Q: The target is a flowering-plant protein with a lipocalin/cytosolic fatty-acid binding domain, and the binder is a 72-residue helical miniprotein.

Target: MTTQKKEKEVVKDLDLERYMGRWYEIASFPSIFQPKNGVDTRATYTLNPDGTVDVLNETWNSGKRAFIQGSAYKTDPKSDEAKFKVKFYVPPFLPIIPVTGDYWVLYIDPKYQHAVIGQASRSYLWILSRTAHVEEETYKQLLEKAVEEGYDVSKLQKTPQSDTPPESNAAPDDTKDQMLK

Starting binder: EDIDDLTLEELFQKLEELAEMFKKSGNEEVEELVEEFMIVVFSLYKNGAGDEDIKQVFIIFIYILKEIYKKQ

In silico complex, binder last:
Amino acid sequence: MTTQKKEKEVVKDLDLERYMGRWYEIASFPSIFQPKNGVDTRATYTLNPDGTVDVLNETWNSGKRAFIQGSAYKTDPKSDEAKFKVKFYVPPFLPIIPVTGDYWVLYIDPKYQHAVIGQASRSYLWILSRTAHVEEETYKQLLEKAVEEGYDVSKLQKTPQSDTPPESNAAPDDTKDQMLK
Amino acid sequence: EDIDDLTLEELFQKLEELAEMFKKSGNEEVEELVEEFMIVVFSLYKNGAGDEDIKQVFIIFIYILKEIYKKQ
């Protein structure tokens, strides 16, 4: 049996301005690091004038908001592939150690409402949506996209999302204005 | 020490043991710090950080907590 895998296909010419804003996590691979009572996990992306992206990842654990901020940038600025590095400095109280990860947009629908995110190792998989809840048929189609890219979707767990996800407790109104545009 | 040879699960267990030591010594503030740390690690993991980078973050945090324990 050959060990040759299908080359990973990523979105080409992703419209970064359209991709910005809030994305709710619909499903992801489980992890021992998951907060036990985590709900309303989401990401917010803001495009900077230099082409980098501010990243805000949030979750609520037993009603308490937790978040981390980082930055994203194209892995290869000359490529048309939607392959990014996401960088965080840790620990948050002494942010001196850079940690980077891979963020590959495997699928985006024509209206930029649903996305499938992975990386070269296929160790992580995200299903993201502009809305906190997604119809079952749409979810099945997103899973099919992940399967086409070689992921084992049997590992996916649906992410708990409130009917009315919280506003950021400490967020100024400018965060809401930025994300709504 | 053999901490560099530990798996992520073993490092997580070490962190939990250390947090329990703080709790038994009367320091409840470290429990919240550990919870915040775990949320950070969760976000790194979901954004595709490699196992070696995550291990390094655990090792550093464990050393920081050990220094705090010595000072209390």

What is the site like?

A: It spans strands and loops. The binder's second helix lies against the target's Pro35, Asn57, Ala66 and Phe88, and its second and third helices both meet the loop residues Phe33 and Phe93. Every structure and binding outcome here is computed, not measured.

Q: Does N47I, in the second helix, damage the interface?

A: No, predicted binding holds. Like asparagine, isoleucine touches the target's Val86 and Phe88, and it adds Gly101. The hydrogen bond to target Asp102 runs between backbones and survives the swap. The starting design remains the current lead.

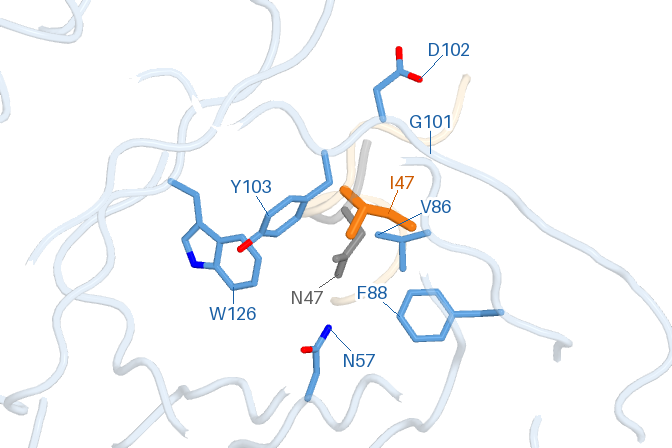
N47I, with the old side chain gray, the new one orange, and target residues including Val86, Phe88 and Asp102 blue. These views use one predicted model apiece and draw its polar contacts as dashes; the text goes by what most predictions agree on, which may be fewer bonds.

Q: How do I39F, N47I, I64E and I68K together affect recognition?

A: Predicted recognition improves greatly, and this candidate becomes the current lead. The binder's Phe39 keeps isoleucine's contacts with target Pro35, Thr59 and Ala66 and adds Asn57, Glu58 and Phe67. In the third helix, Glu64 keeps target Phe93 and adds Leu94, while position 68 has no lasting contact either way. A broad ring covering more strand surface plausibly helps, but its share isn't isolated.

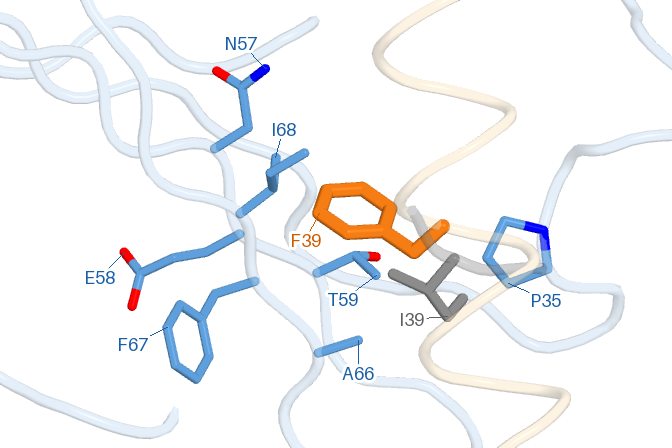
I39F beside target Pro35, Asn57, Thr59, Ala66 and Phe67.

Q: What is your estimate for E35F, one helical turn from the binder's Phe39?

A: It strengthens binding, by this estimate, and is carried forward. Glutamate only grazes target Asn61, whereas phenylalanine rests against Pro35, Gly38, Thr59, Trp60, Asn61 and Ala66. The ring seems to fill space that the charged side chain leaves unused.

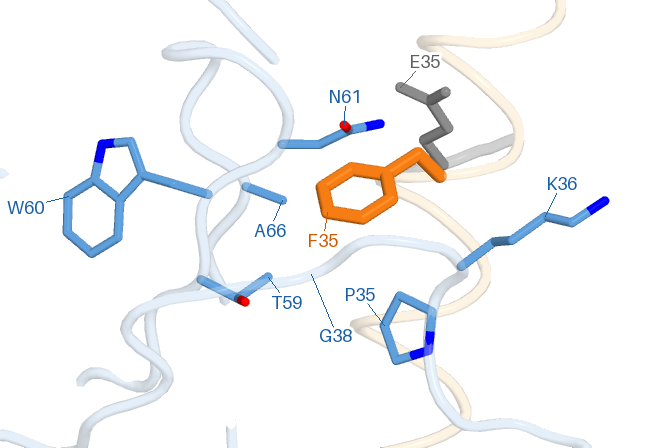
E35F among target Pro35, Gly38, Thr59, Trp60, Asn61 and Ala66.

Q: Is the candidate with F12L, E36L, F39I and L44Y a stronger binder?

A: No, it is predicted to be far weaker and is dropped. It has no reliable modelled placement, so its contacts are unknown. In the current lead, Phe12 touches target Ile32, Glu36 touches Ala66, Phe39 covers the strands, and Leu44 sits against Phe88, Val90 and Val99. Shrinking 39 or crowding that greasy patch with tyrosine could hurt, but neither can be singled out.

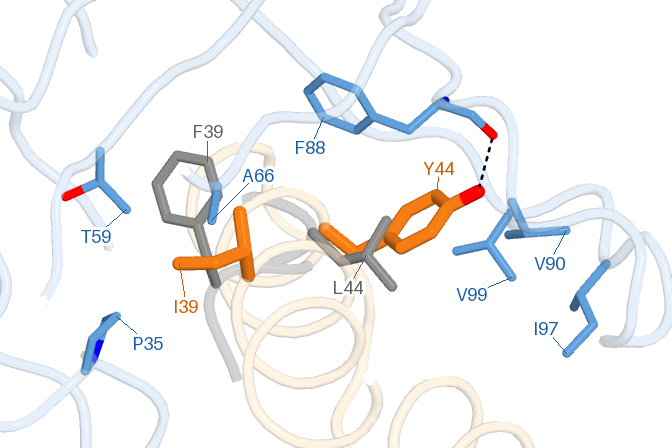
F39I and L44Y, with target Pro35, Thr59, Ala66, Phe88, Val90 and Val99.

Q: Would E10Q, in the first helix, harm the interface?

A: No, binding likely holds, and the current lead stays. Neither side chain keeps contact with the target, so this charge appears to matter little.

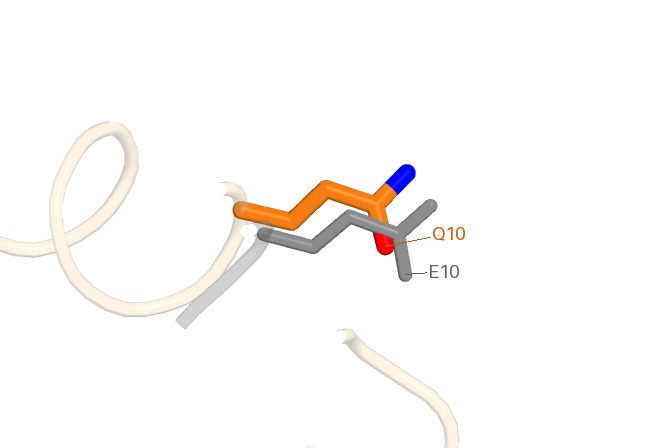
E10Q, with no target residue near enough to draw.

Q: Could you help me understand the effect of F35M on recognition?

A: Recognition suffers in the prediction, so Phe35 stays. Methionine keeps target Pro35, Asn61 and Ala66 but loses Gly38, Thr59 and Trp60, and the binder's Phe42 loses target Pro35. Being hydrophobic seems insufficient here, as a slender chain covers less than a flat ring.

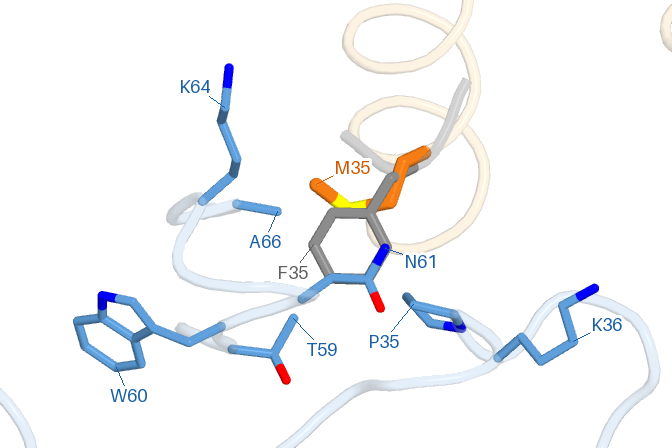
F35M near target Pro35, Thr59, Trp60, Asn61 and Ala66.

Q: Do A19R, E36K, S43Q and I54L together strengthen, weaken or preserve binding?

A: They strengthen it, as modelled, and all enter the current lead. Gln43 retains serine's hydrogen bond to target Asn57 and packs against Asn57 and Ile68 instead of Phe88. Leu54, in the third helix, newly reaches target Phe33. Position 36 touches target Ala66 with either charge, and 19 stays off the interface. The binder's Leu33 and Phe61 also pick up target Leu180. The added packing may explain the gain, though no one substitution can claim it.

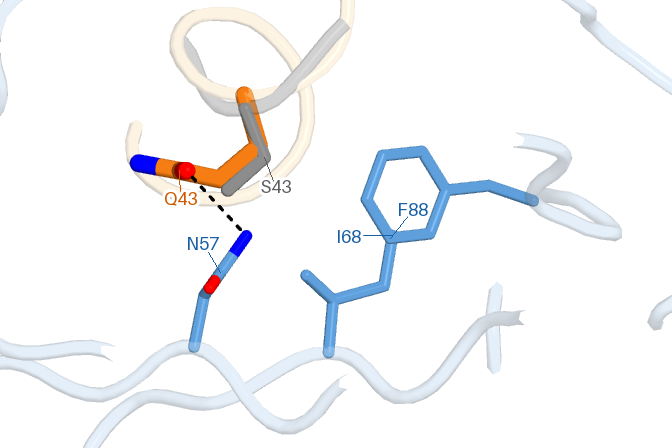
S43Q with target Asn57, Ile68 and Phe88.

Q: Does E16Q make a stronger binder?

A: No, it is expected to bind about as well and isn't kept. This first-helix position has no persistent target contact before or after. The binder's Phe12 gains target Phe33, to no evident benefit.

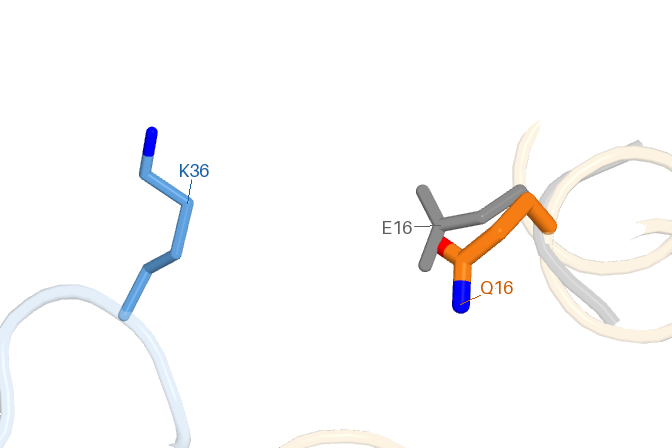
E16Q with target Lys36.

Q: Is V41I, in the second helix, damaging?

A: No, binding likely holds, leaving the current lead unchanged. Both side chains meet target Phe33, so the extra carbon seems tolerated. Elsewhere, the binder's Phe37 gains target Phe93, among other additions, while contacts with Leu180 and Ile97 are lost.

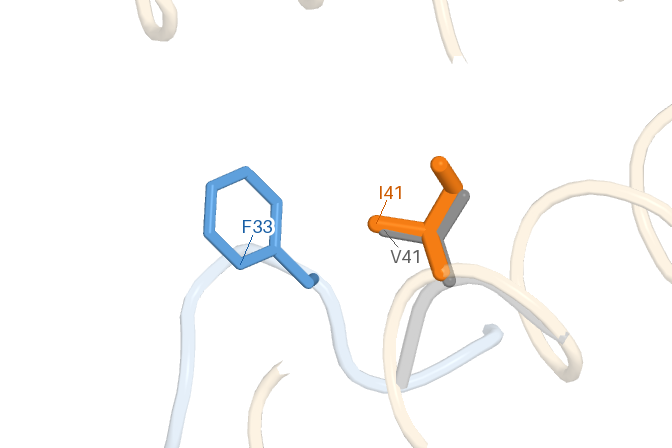
V41I against target Phe33.

Q: And what does V40I do to recognition?

A: Predicted recognition is essentially the same, so Val40 stays. Both branched, nonpolar residues touch target Ile68 and Pro92, and the larger finds no new partner.

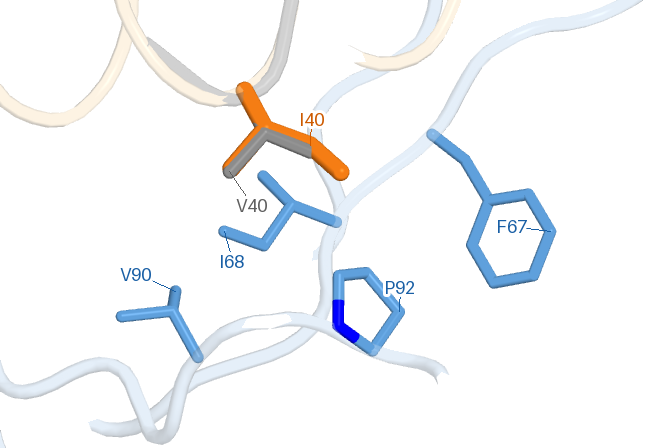
V40I near target Ile68, Val90 and Pro92.

Q: What is your estimate for E32N, V41E, L44V and E64V together?

A: They weaken predicted binding and are discarded. Asn32 loses glutamate's salt bridge to target Lys64. Glu41 brings a charge where valine packs against target Phe33, and scarcely reaches the ring. The shorter Val44 keeps target Val99 but loses Phe88 and Val90, while Val64 trades Phe93 and Leu180 for Met179. Any of these could contribute.

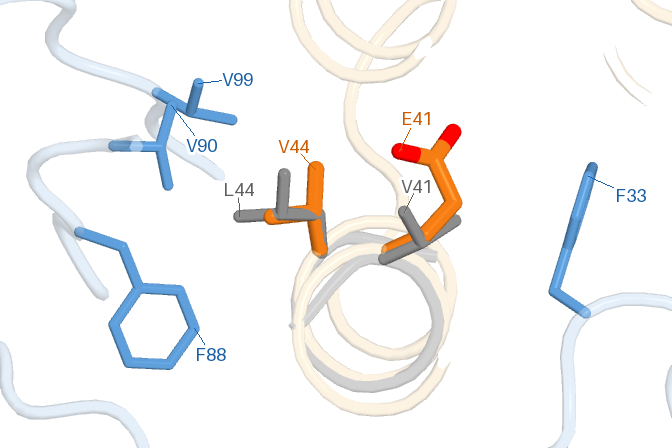
L44V and V41E with target Phe33, Phe88, Val90 and Val99.

Q: Is the candidate carrying F39W, V40Y, F42Y and V57M stronger?

A: No, it is modelled as weaker and is set aside. Trp39 adds target Ile68, Tyr40 hydrogen-bonds to the backbone of target Tyr89, and Met57 reaches Pro92 as well as Val90. Tyr42 gains a hydrogen bond to target Gln34 but loses Tyr124. Meanwhile, the binder's Met38 and Val41 lose target Phe33, and its Phe35 loses Trp60. The added bulk may disturb neighbouring packing, though the contacts don't settle the cause.

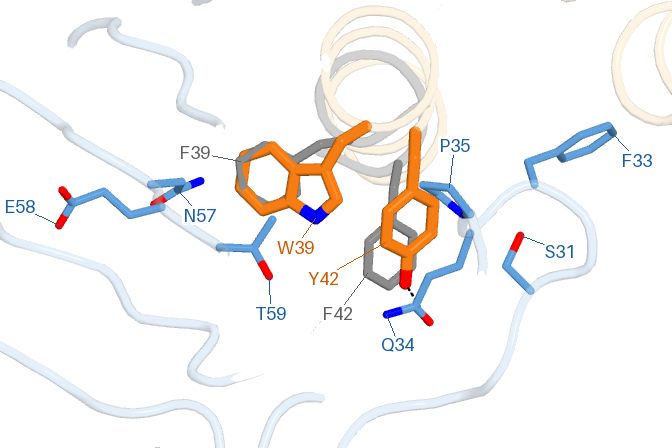
F39W and F42Y with target Phe33, Gln34, Pro35, Asn57 and Thr59.

Q: Does Q13I hurt the interface?

A: No, binding is expected to hold, and the current lead stands. Neither residue at this first-helix position stays in touch with the target, so the hydrophobic side chain apparently has nothing there to cover.

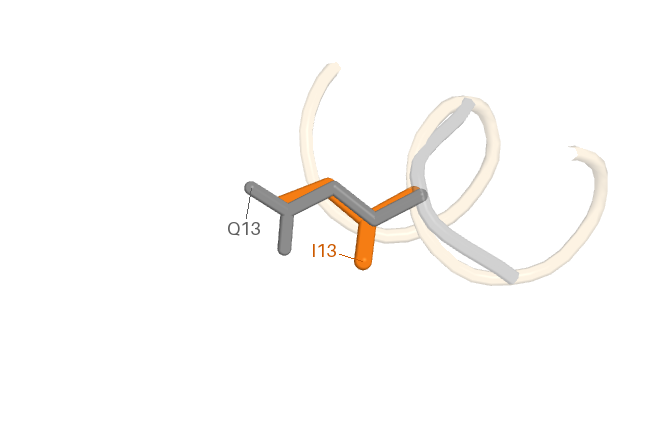
Q13I, with no target residue close enough to show.

Q: How does F35S affect recognition?

A: Computed recognition suffers, and the substitution is rejected. Serine hydrogen-bonds to target Asn61 but gives up the ring's packing from Pro35 to Ala66. With glutamate and methionine also trailing phenylalanine, broad coverage seems to be what this spot rewards.

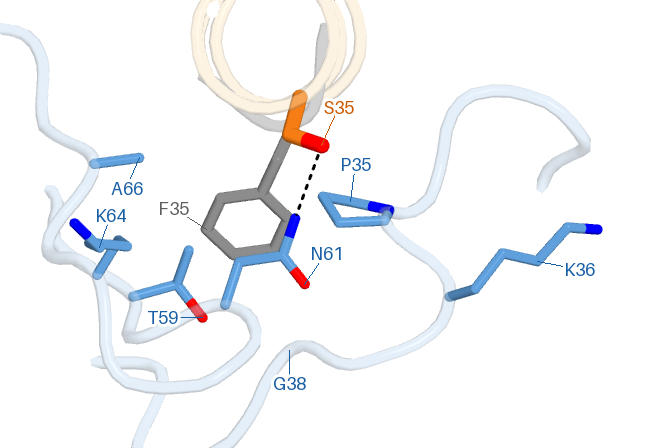
F35S near target Pro35, Gly38, Thr59, Asn61 and Ala66.

Q: Do F12L, F58Y, I60W and F61M together strengthen, weaken or preserve binding?

A: They weaken it, by this estimate, and aren't kept. Leu12 rests on target Ile32, which phenylalanine only brushes, and Tyr58 keeps target Phe33. However, Trp60 loses isoleucine's packing on target Pro91, Phe93 and Ile97, merely skimming Leu94 and Pro95, and Met61 loses Phe93 and Leu180. The third helix's reduced hold on that loop is a plausible, unisolated cause.

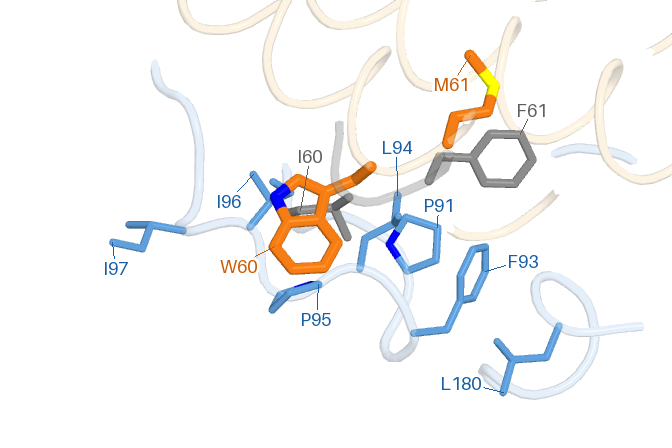
I60W and F61M with target Pro91, Phe93, Leu94, Pro95, Ile97 and Leu180.

Q: Which design comes out best overall?

A: The one combining A19R, E35F, E36K, I39F, S43Q, N47I, I54L, I64E and I68K. Its predicted binding is far better than the starting design's, with a confidently modelled interface.

Final binder: EDIDDLTLEELFQKLEELREMFKKSGNEEVEELVFKFMFVVFQLYKIGAGDEDLKQVFIIFIYELKEKYKKQ

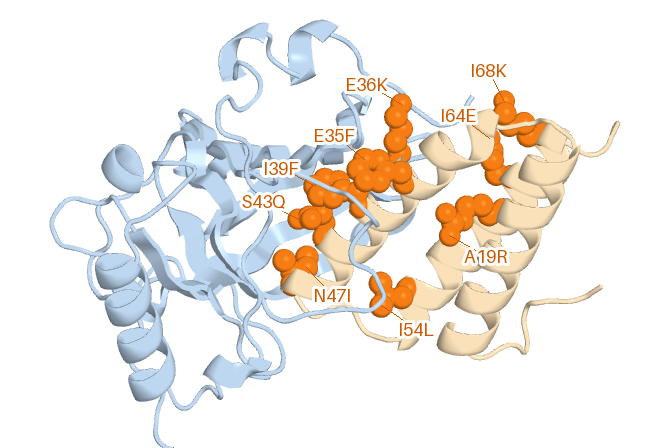
The final complex, with the target pale blue, the binder pale orange and side chains that differ from the start as orange spheres.

Q: What does this target want from a binder?

A: The predictions favor broad nonpolar packing from the second and third helices. The clearest case is phenylalanine at binder position 35, over target Pro35, Thr59 and Trp60. Evidence from combined substitutions supports Phe39 beside it, Leu44 against target Phe88 and Val90, and Ile60 and Phe61 against target Phe93. Valine or isoleucine suits 40 and 41, and the binder's Phe42, Tyr45, Leu54 and Phe58 surround target Phe33.

The best design also pairs its Glu32 with target Lys64, Lys46 with Glu25, and Gln43 with Asn57, though none of these is tested alone. The substitutions tried singly at 10, 13, 16 and 47 make little difference.

The predictions argue against giving up the ring at 35, even for a hydrogen bond. More tentatively, they discourage charge at 41, a shorter side chain at 44, enlarging several interface residues at once, and pairing tryptophan at 60 with methionine at 61.